# Designing a minibinder against a hemerythrin-like protein

The target is a hemerythrin-like domain-containing protein from the Telluria group.

Target sequence: MQPLPPTSQDQLDQLHEHLFGMIDALLAQPASSFGAAYHRLVAAIEQDFRHEEQWMDSCHCAGAHQHREQHARMQAGLHHAASALEQGNAAPARQAAAALREWLPFHIATQDQHLLLALRRAVAS

Starting binder: SKRRREAIEILKRRLQRALESFNELEEAYDSSSSDDDNSEEIFDLLLEAHSLLSQLFSLFTQAMFGDGDPDEIIRSFNKIEEQLEKVYRRIRSQ

Here is the predicted structure of the unmutated complex.
């Protein structure tokens, strides 16, 4: 018996609103608190990605491999910037957070389309 | 770099247009009656379009967070975008 997907569209919207709030708060942080906030953002992004990947696996969604690659590339960029941050250079991490702010709306749009198509397929069968 | 930033802005606009087209076609599909033969073919085309959109988004991700050559990323994007436009035309012709 396959469990139903645990996440509804409203739950996804709430998670994404939280991520946007974290990114906006981070970009407003003064230098002294930026590093800790950046690491918290990276952890939140990785947790969100794990939930998305579990969900895609449970519904056998087309394109899951490509979504995992998208996550891996974005995570690699965030970790690369974290290395510079640990050396006392926050500029790459600020650039990565700003890039993530531009990237995330497209990721969400692609996910919403993926969800709609997966739900449509499940109803038709 | 400046070349990389320029590539990101170009790809961003083109990806935005591709997503807008998908949303329009998907909404039209959802608003239509589900009682004809074309409904299943259009859905399969929407699945193909979504796969191509995911590839475009992956290239945008590479431009933003990867080390790849921006010109190679744009060339790959052009190829996938052309395939996507063909799928969109097939959906519209139904």
């Amino acid at each position: 018996m396959q469990p139903l997907p645990p996440t509804s569209q409203d739950q996804l919207d709430q998670l994404h609103e939280h991520l946007f709030g974290m990114i906006d708060a981070l970009l407003a942080q003064p230098a002294s608190s930026f590093g800790a906030a950046y690491h918290r953002l990276v952890a939140a992004i990785e947790q969100d990605f794990r939930h998305e990947e579990q969900w895609m696996d449970s519904c056998h969604c087309a394109g899951a491999h490509q979504h995992r690659e998208q996550h891996a590339r974005m995570q690699a960029g965030l970790h690369h910037a974290a290395s510079a941050l640990e050396q006392g250079n926050a500029a790459p991490a600020r650039q990565a957070a700003a890039a993530l702010r531009e990237w995330l709306p497209f990721h969400i749009a692609t996910q919403d389309q993926h969800l709609l198509l997966a739900l449509r397929r499940a109803v038709a069968s | 770099s400046k070349r990389r930033r320029e590539a990101i802005e170009i790809l961003k606009r083109r990806l935005q247009r591709a997503l807008e087209s998908f949303n329009e076609l998907e909404e039209a599909y959802d608003s239509s009656s589900s009682d004809d033969d074309n409904s299943e073919e259009i859905f399969d085309l929407l699945l193909e379009a979504h796969s191509l959109l995911s590839q475009l988004f992956s290239l945008f991700t590479q431009a933003m967070f990867g080390d790849g050559d921006p010109d190679e990323i744009i060339r790959s994007f052009n190829k996938i975008e052309e395939q996507l436009e063909k799928v969109y035309r097939r959906i519209r012709s139904q």

Every structure and outcome here is predicted by computation, and none has been measured.

1. Q: In the starting binder, the first parent, Phe43 touches target Leu117, Arg120 and Arg121, while Phe65 touches target Met74, Ala99, Leu100 and Trp103. What comes of swapping phenylalanine 43 to tryptophan and phenylalanine 65 to isoleucine, both in helix 2?
A: The variant scores far below the parent. No reliable bound arrangement emerges, so contacts cannot explain the drop.

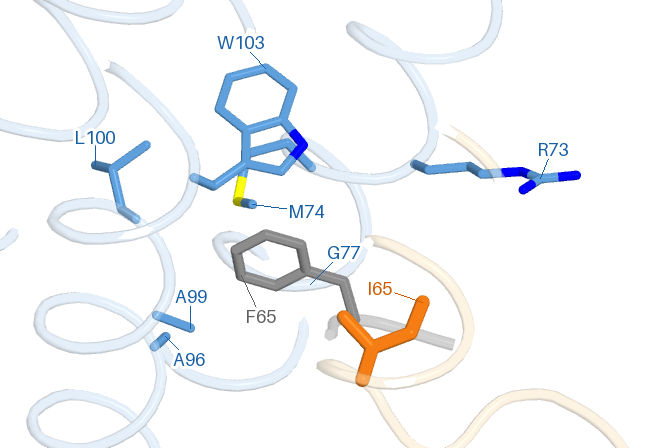
Phenylalanine 65 to isoleucine near target Met74 and Trp103, with the old side chain gray, the new one orange and target residues blue. The close-ups each come from a single predicted structure, whose polar contacts are dashed; the discussion ignores those that don't recur across predictions.

2. Q: Binder Leu47, in helix 2, rests on target Leu117. How does leucine 47 to phenylalanine fare alongside phenylalanine 65 to leucine, at the target's Met74 and Trp103 patch?
A: It ranks lower. The new Phe47 adds target His114, Ala118 and Arg121, but Leu65 meets only target Arg73. Leaving the hydrophobic patch may cost more than the added ring supplies.

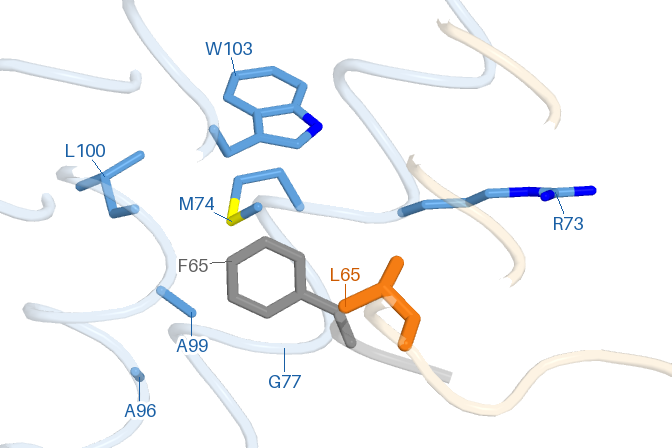
Phenylalanine 65 to leucine, with target Arg73, Met74 and Trp103.

3. Q: Binder Leu19, in helix 1, lies against target Phe106. What follows from leucine 19 to tyrosine, with phenylalanine 65 to methionine at that same hydrophobic patch?
A: This pair ranks far lower. The binder cannot be placed with confidence, leaving the cause open.

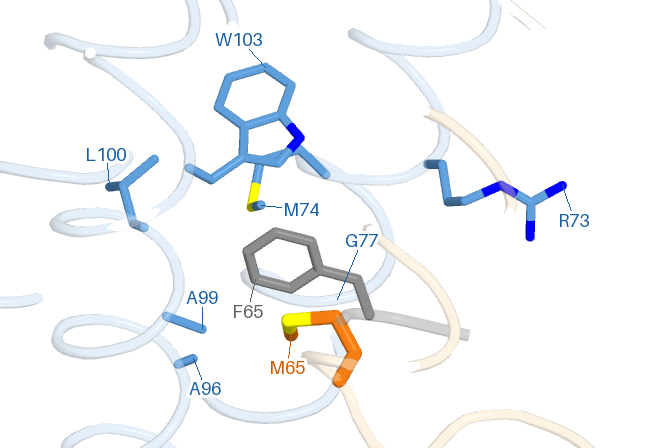
Phenylalanine 65 to methionine, with target Met74, Ala99 and Trp103.

4. Q: Binder Ile8, in helix 1, has no lasting target contact, while Phe43 meets target Leu117, Arg120 and Arg121. What about isoleucine 8 to glutamate with phenylalanine 43 to tyrosine?
A: The result scores below the parent. Tyr43 loses target Arg120, Glu8 sits near target Glu102, and binder Arg5 loses its salt bridge to that glutamate. Repulsion between the acids plausibly contributes.

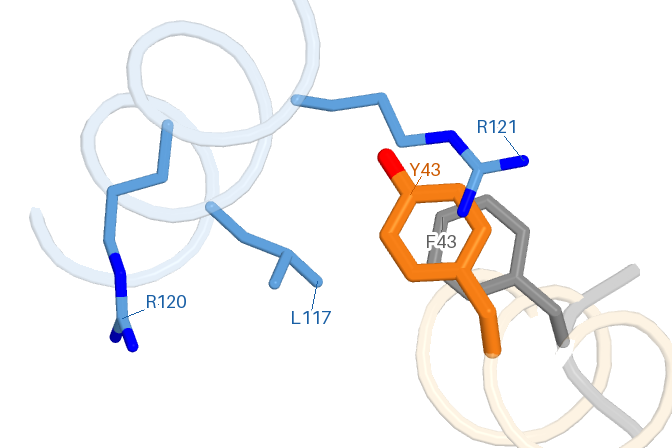
Phenylalanine 43 to tyrosine, with target Leu117, Arg120 and Arg121.

5. Q: Binder Gln16 and Leu19 both touch target Phe106 from helix 1. How do glutamine 16 to glutamate and leucine 19 to tyrosine compare?
A: They score far below the parent. Glu16 stays on target Phe106, but Tyr19 moves to target Ala109, and binder Arg5, Ser54 and Ser58 lose contacts. Such scattered losses suggest that added bulk or charge shifts the whole binder.

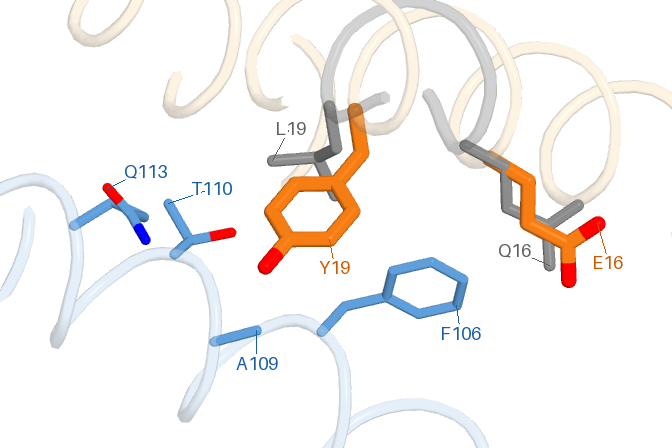
Glutamine 16 to glutamate and leucine 19 to tyrosine, with target Phe106 and Ala109.

6. Q: Binder His50, in helix 2, hydrogen-bonds to the target backbone at Thr110 and His114. What happens with histidine 50 to phenylalanine, plus phenylalanine 65 to tyrosine beside target Met74?
A: The variant ranks far lower, with no dependable complex to inspect. Phenylalanine cannot make histidine's side-chain hydrogen bonds, but either swap could be responsible.

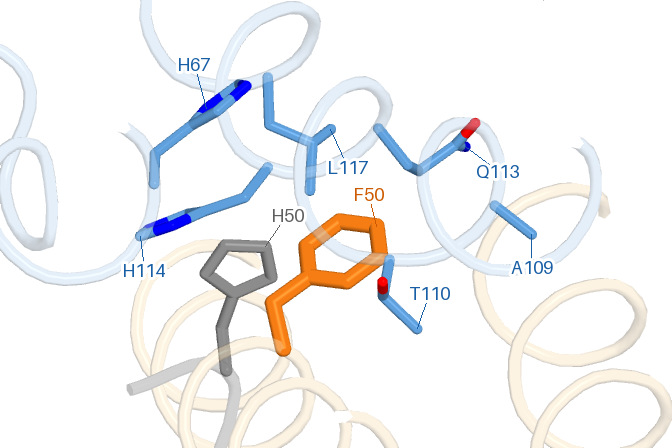
Histidine 50 to phenylalanine, with target Thr110, Gln113 and His114.

7. Q: Binder Glu26, in helix 1, grazes target Leu116, and Phe60, in helix 2, meets target Trp103 and Phe106. What do glutamate 26 to tyrosine and phenylalanine 60 to leucine do?
A: Together they rank higher, and this variant becomes the parent. Tyr26 lies across target Leu116 and Leu117, while Leu60 keeps target Phe106. A ring probably suits those leucines better than a charge does, though neither swap is tested alone.

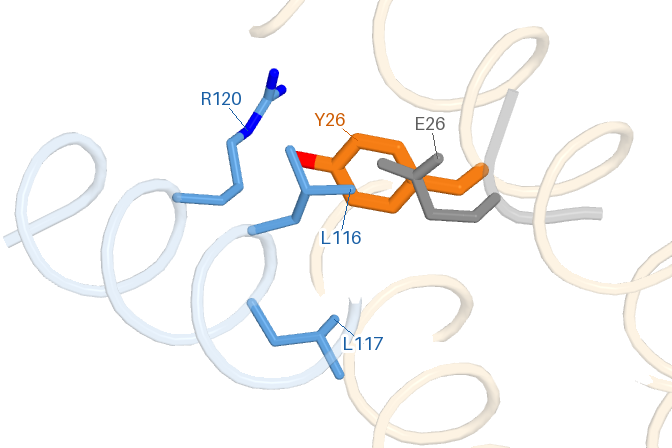
Glutamate 26 to tyrosine, with target Leu116 and Leu117.

8. Q: Binder Tyr26 and Leu47 share target Leu117. Where do tyrosine 26 to leucine and leucine 47 to isoleucine leave the design?
A: It ranks about level, so the parent stays. Leu26 touches target Leu116 and Ile47 touches target Leu117, suggesting that other hydrophobic side chains can cover this surface.

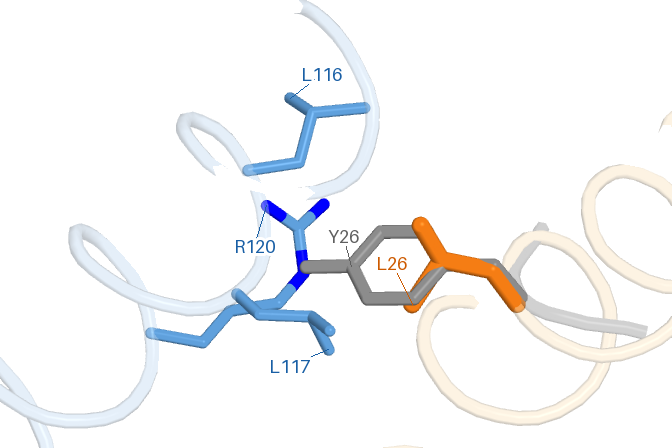
Tyrosine 26 to leucine, with target Leu116 and Leu117.

9. Q: Binder Phe57, in helix 2, nestles among target Gln70, Trp103, Phe106, His107 and Thr110. What if phenylalanine 57 to tyrosine accompanies tyrosine 26 to leucine at the target's leucine pair?
A: The design scores far below the parent. Tyr57 hydrogen-bonds to target His107 but leaves Phe106, and binder Leu26 makes only glancing contact. Since Leu26 is tolerated in variant 8, the likelier cause is a hydroxyl forced into a crowded site.

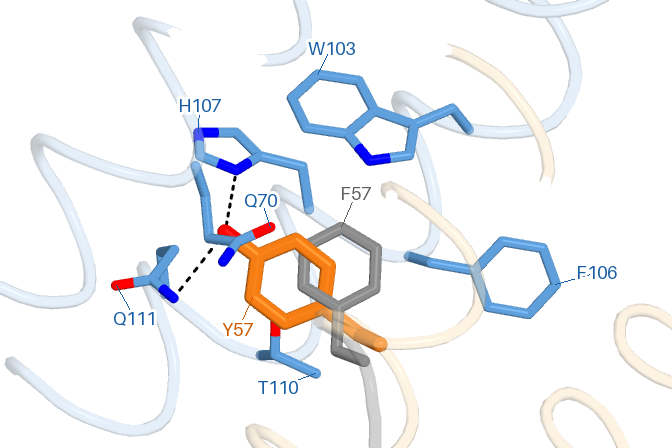
Phenylalanine 57 to tyrosine, with target Phe106, His107 and Gln111.

10. Q: With binder Phe57 in that same site and Leu47 on target Leu117, what results from leucine 47 to glutamate and phenylalanine 57 to leucine?
A: This variant scores above the parent and replaces it. Glu47 hydrogen-bonds to target His114, while Leu57 retains target Gln70, Phe106 and Thr110. The new polar bond, an easier fit for the smaller side chain, or both may help.

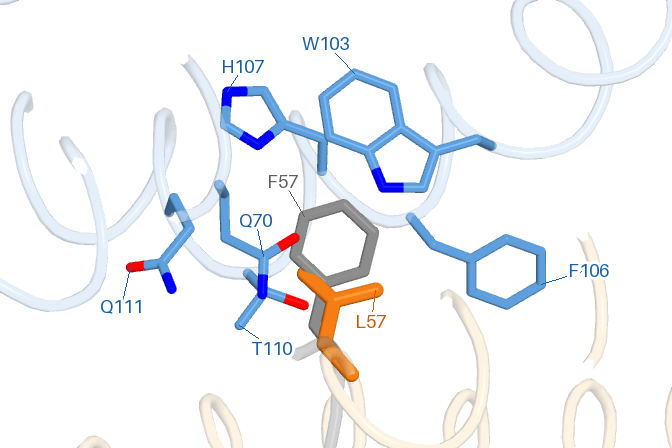
Phenylalanine 57 to leucine, with target Gln70, Phe106 and Thr110.

11. Q: Binder Lys12, in helix 1, forms a salt bridge with target Glu102 and touches Phe106. Binder His50 bonds to target Thr110 and Gln111. How do lysine 12 to methionine and histidine 50 to alanine fare?
A: The ranking hardly moves, and neither is kept. Met12 still touches target Glu102 and Phe106, while Ala50 only skims the surface. New contacts from binder Leu19, Phe22 and Tyr26 may offset the lost polar bonds.

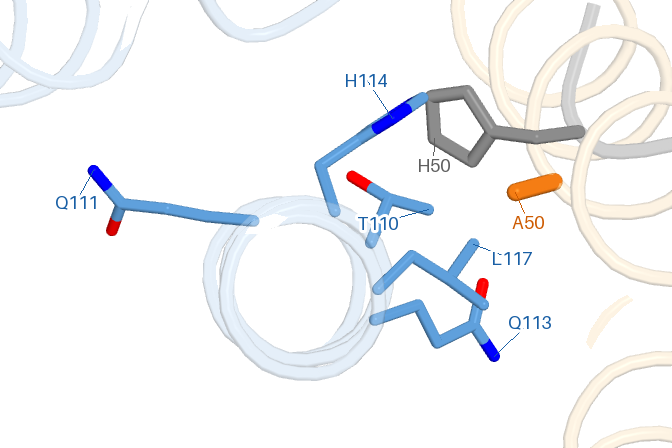
Histidine 50 to alanine, with target Thr110, Gln111 and His114.

12. Q: In helix 2, binder Ser54 touches target Gln66 and bonds to Gln111, while binder Met64 meets target Glu102, Trp103 and Phe106. What about serine 54 to aspartate with methionine 64 to glutamine?
A: The pair ranks lower. Asp54 hydrogen-bonds to target Gln70, and Gln64 to the backbone of target Ala99. These bonds may not repay the loss of serine's bond and methionine's cover over the aromatic rings.

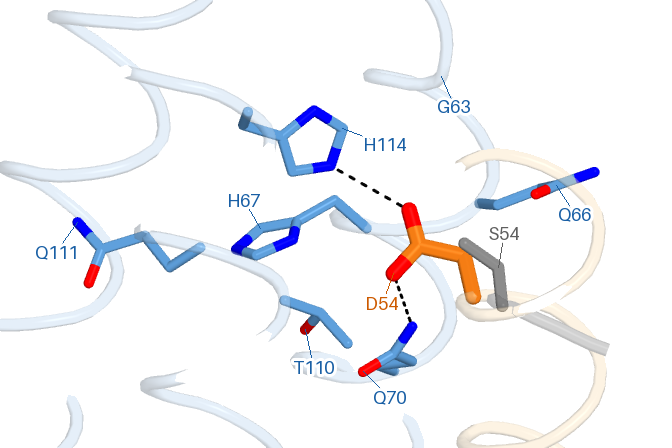
Serine 54 to aspartate, with target Gln66, Gln70 and Gln111.

13. Q: Binder Arg5 and Lys12 both form salt bridges from helix 1 to target Glu102. What follows from arginine 5 to histidine and lysine 12 to glutamate?
A: The variant falls far below the parent. His5 finds no steady partner, and Glu12, though still on target Phe106, puts negative charge beside Glu102. Trading attraction for repulsion is the likely cause.

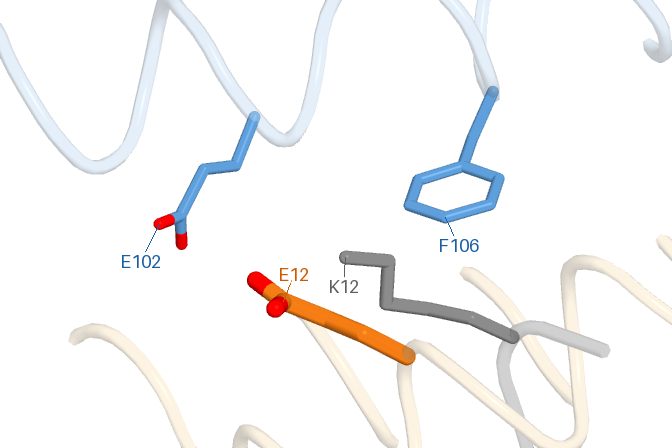
Lysine 12 to glutamate, with target Glu102 and Phe106.

14. Q: Near the end of helix 2, binder Gln62 has no stable contact, and Phe65 now touches target Met74 and Ala99. How do glutamine 62 to glutamate and phenylalanine 65 to leucine compare?
A: They rank higher, giving a new parent. Glu62 forms a salt bridge with target Arg73, Leu65 touches target Arg73 and Met74, and binder Ser58 bonds to target Gln70. Leu65 also appears in the lower-ranked variant 2, so the charge pair is a tempting explanation, though it is not isolated.

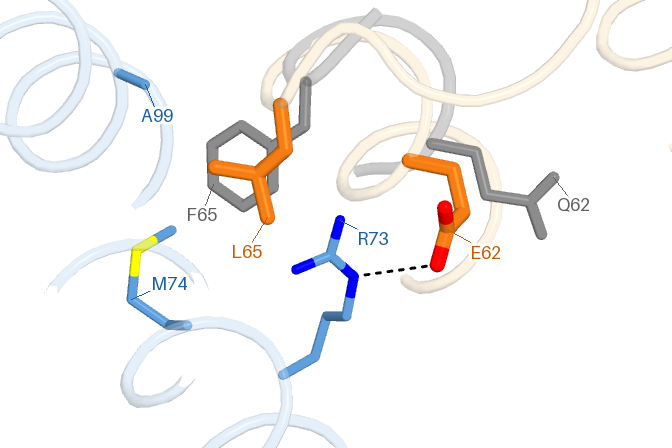
Glutamine 62 to glutamate and phenylalanine 65 to leucine, with target Arg73 and Met74.

15. Q: Binder Lys12 pairs with target Glu102, and Tyr26 rests on target Leu117. What comes of lysine 12 to tryptophan and tyrosine 26 to aspartate?
A: The result ranks far lower. Trp12 reaches target Trp103, but the salt bridges to Glu102 vanish and binder Asp26 holds no steady contact. Lost charge pairing and lost hydrophobic cover may both matter.

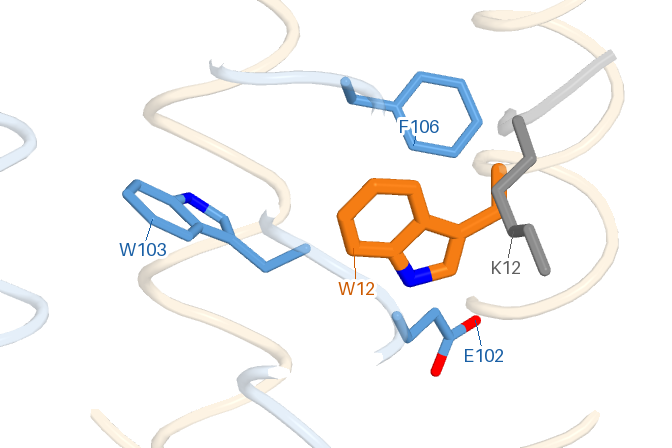
Lysine 12 to tryptophan, with target Glu102, Trp103 and Phe106.

16. Q: In helix 2, binder Ser58 bonds to target Gln70, and Leu65 meets target Arg73 and Met74. What do serine 58 to tyrosine and leucine 65 to glutamine do?
A: They score about even with the parent, which stays. Both new residues hydrogen-bond to target Arg73, perhaps making up for the contacts they surrender.

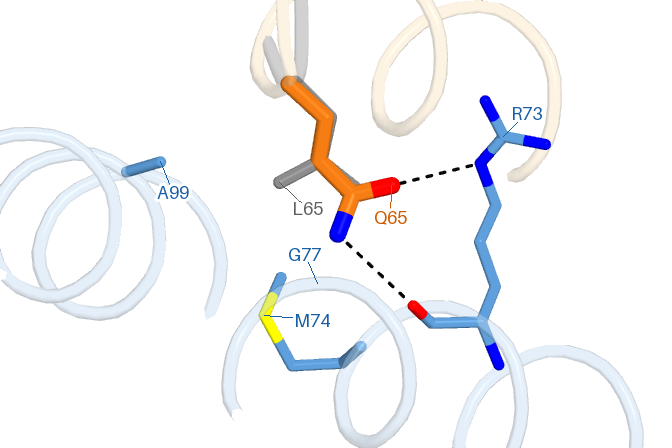
Leucine 65 to glutamine, with target Arg73 and Met74.

17. Q: Binder His50 bonds to the backbone of target Thr110, and Ser54 to target Gln111. What happens when histidine 50 to alanine joins serine 54 to aspartate?
A: This combination scores below the parent. Both new residues touch target His114, and Asp54 hydrogen-bonds to it, but the old bonds disappear, as do those from binder Ser51 to target Gln66. With variants 11 and 12, this suggests that aspartate is the costlier swap.

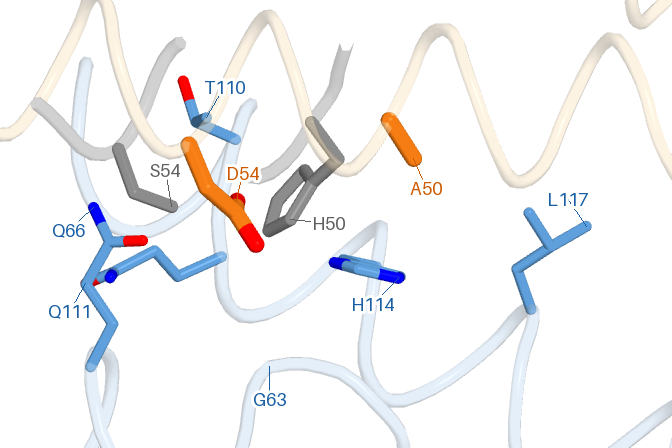
Histidine 50 to alanine and serine 54 to aspartate, with target Gln66, Gln111 and His114.

The best design is variant 14, which ranks far higher than the start and has a confidently predicted interface. It carries glutamate 26 to tyrosine, leucine 47 to glutamate, glutamine 62 to glutamate, and phenylalanines 57, 60 and 65 to leucine.

Final binder: SKRRREAIEILKRRLQRALESFNELYEAYDSSSSDDDNSEEIFDLLEEAHSLLSQLLSLLTEAMLGDGDPDEIIRSFNKIEEQLEKVYRRIRSQ

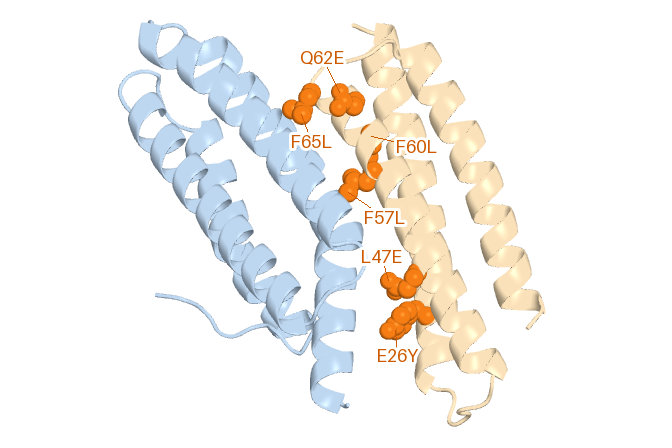
The final complex, with the target pale blue, the binder pale orange and side chains that differ from the start as orange spheres.

Against this target, the predictions favor a compact hydrophobic center. Binder Leu15, Leu57, Leu60 and Met64 cover the target's Trp103 and Phe106, with binder Leu19 alongside. Binder position 26 suits tyrosine or leucine, facing target Leu116 and Leu117.

Around that center, they favor matched charges and hydrogen bonds: binder Arg5 and Lys12 toward target Glu102, binder Glu62 toward target Arg73, and binder Glu47 toward target His114. Small polar binder residues at 51, 54 and 61 engage the target's Gln66, Gln111 and Gln70. Binder positions 50, 58 and 65 allow some variation, as does 12 when it takes methionine.

The predictions disfavor added acids near target Glu102, aspartate at binder 26 or 54, tyrosine at 19 or 57, and larger rings at 43. Because every swap comes paired with another, each of these preferences remains an inference.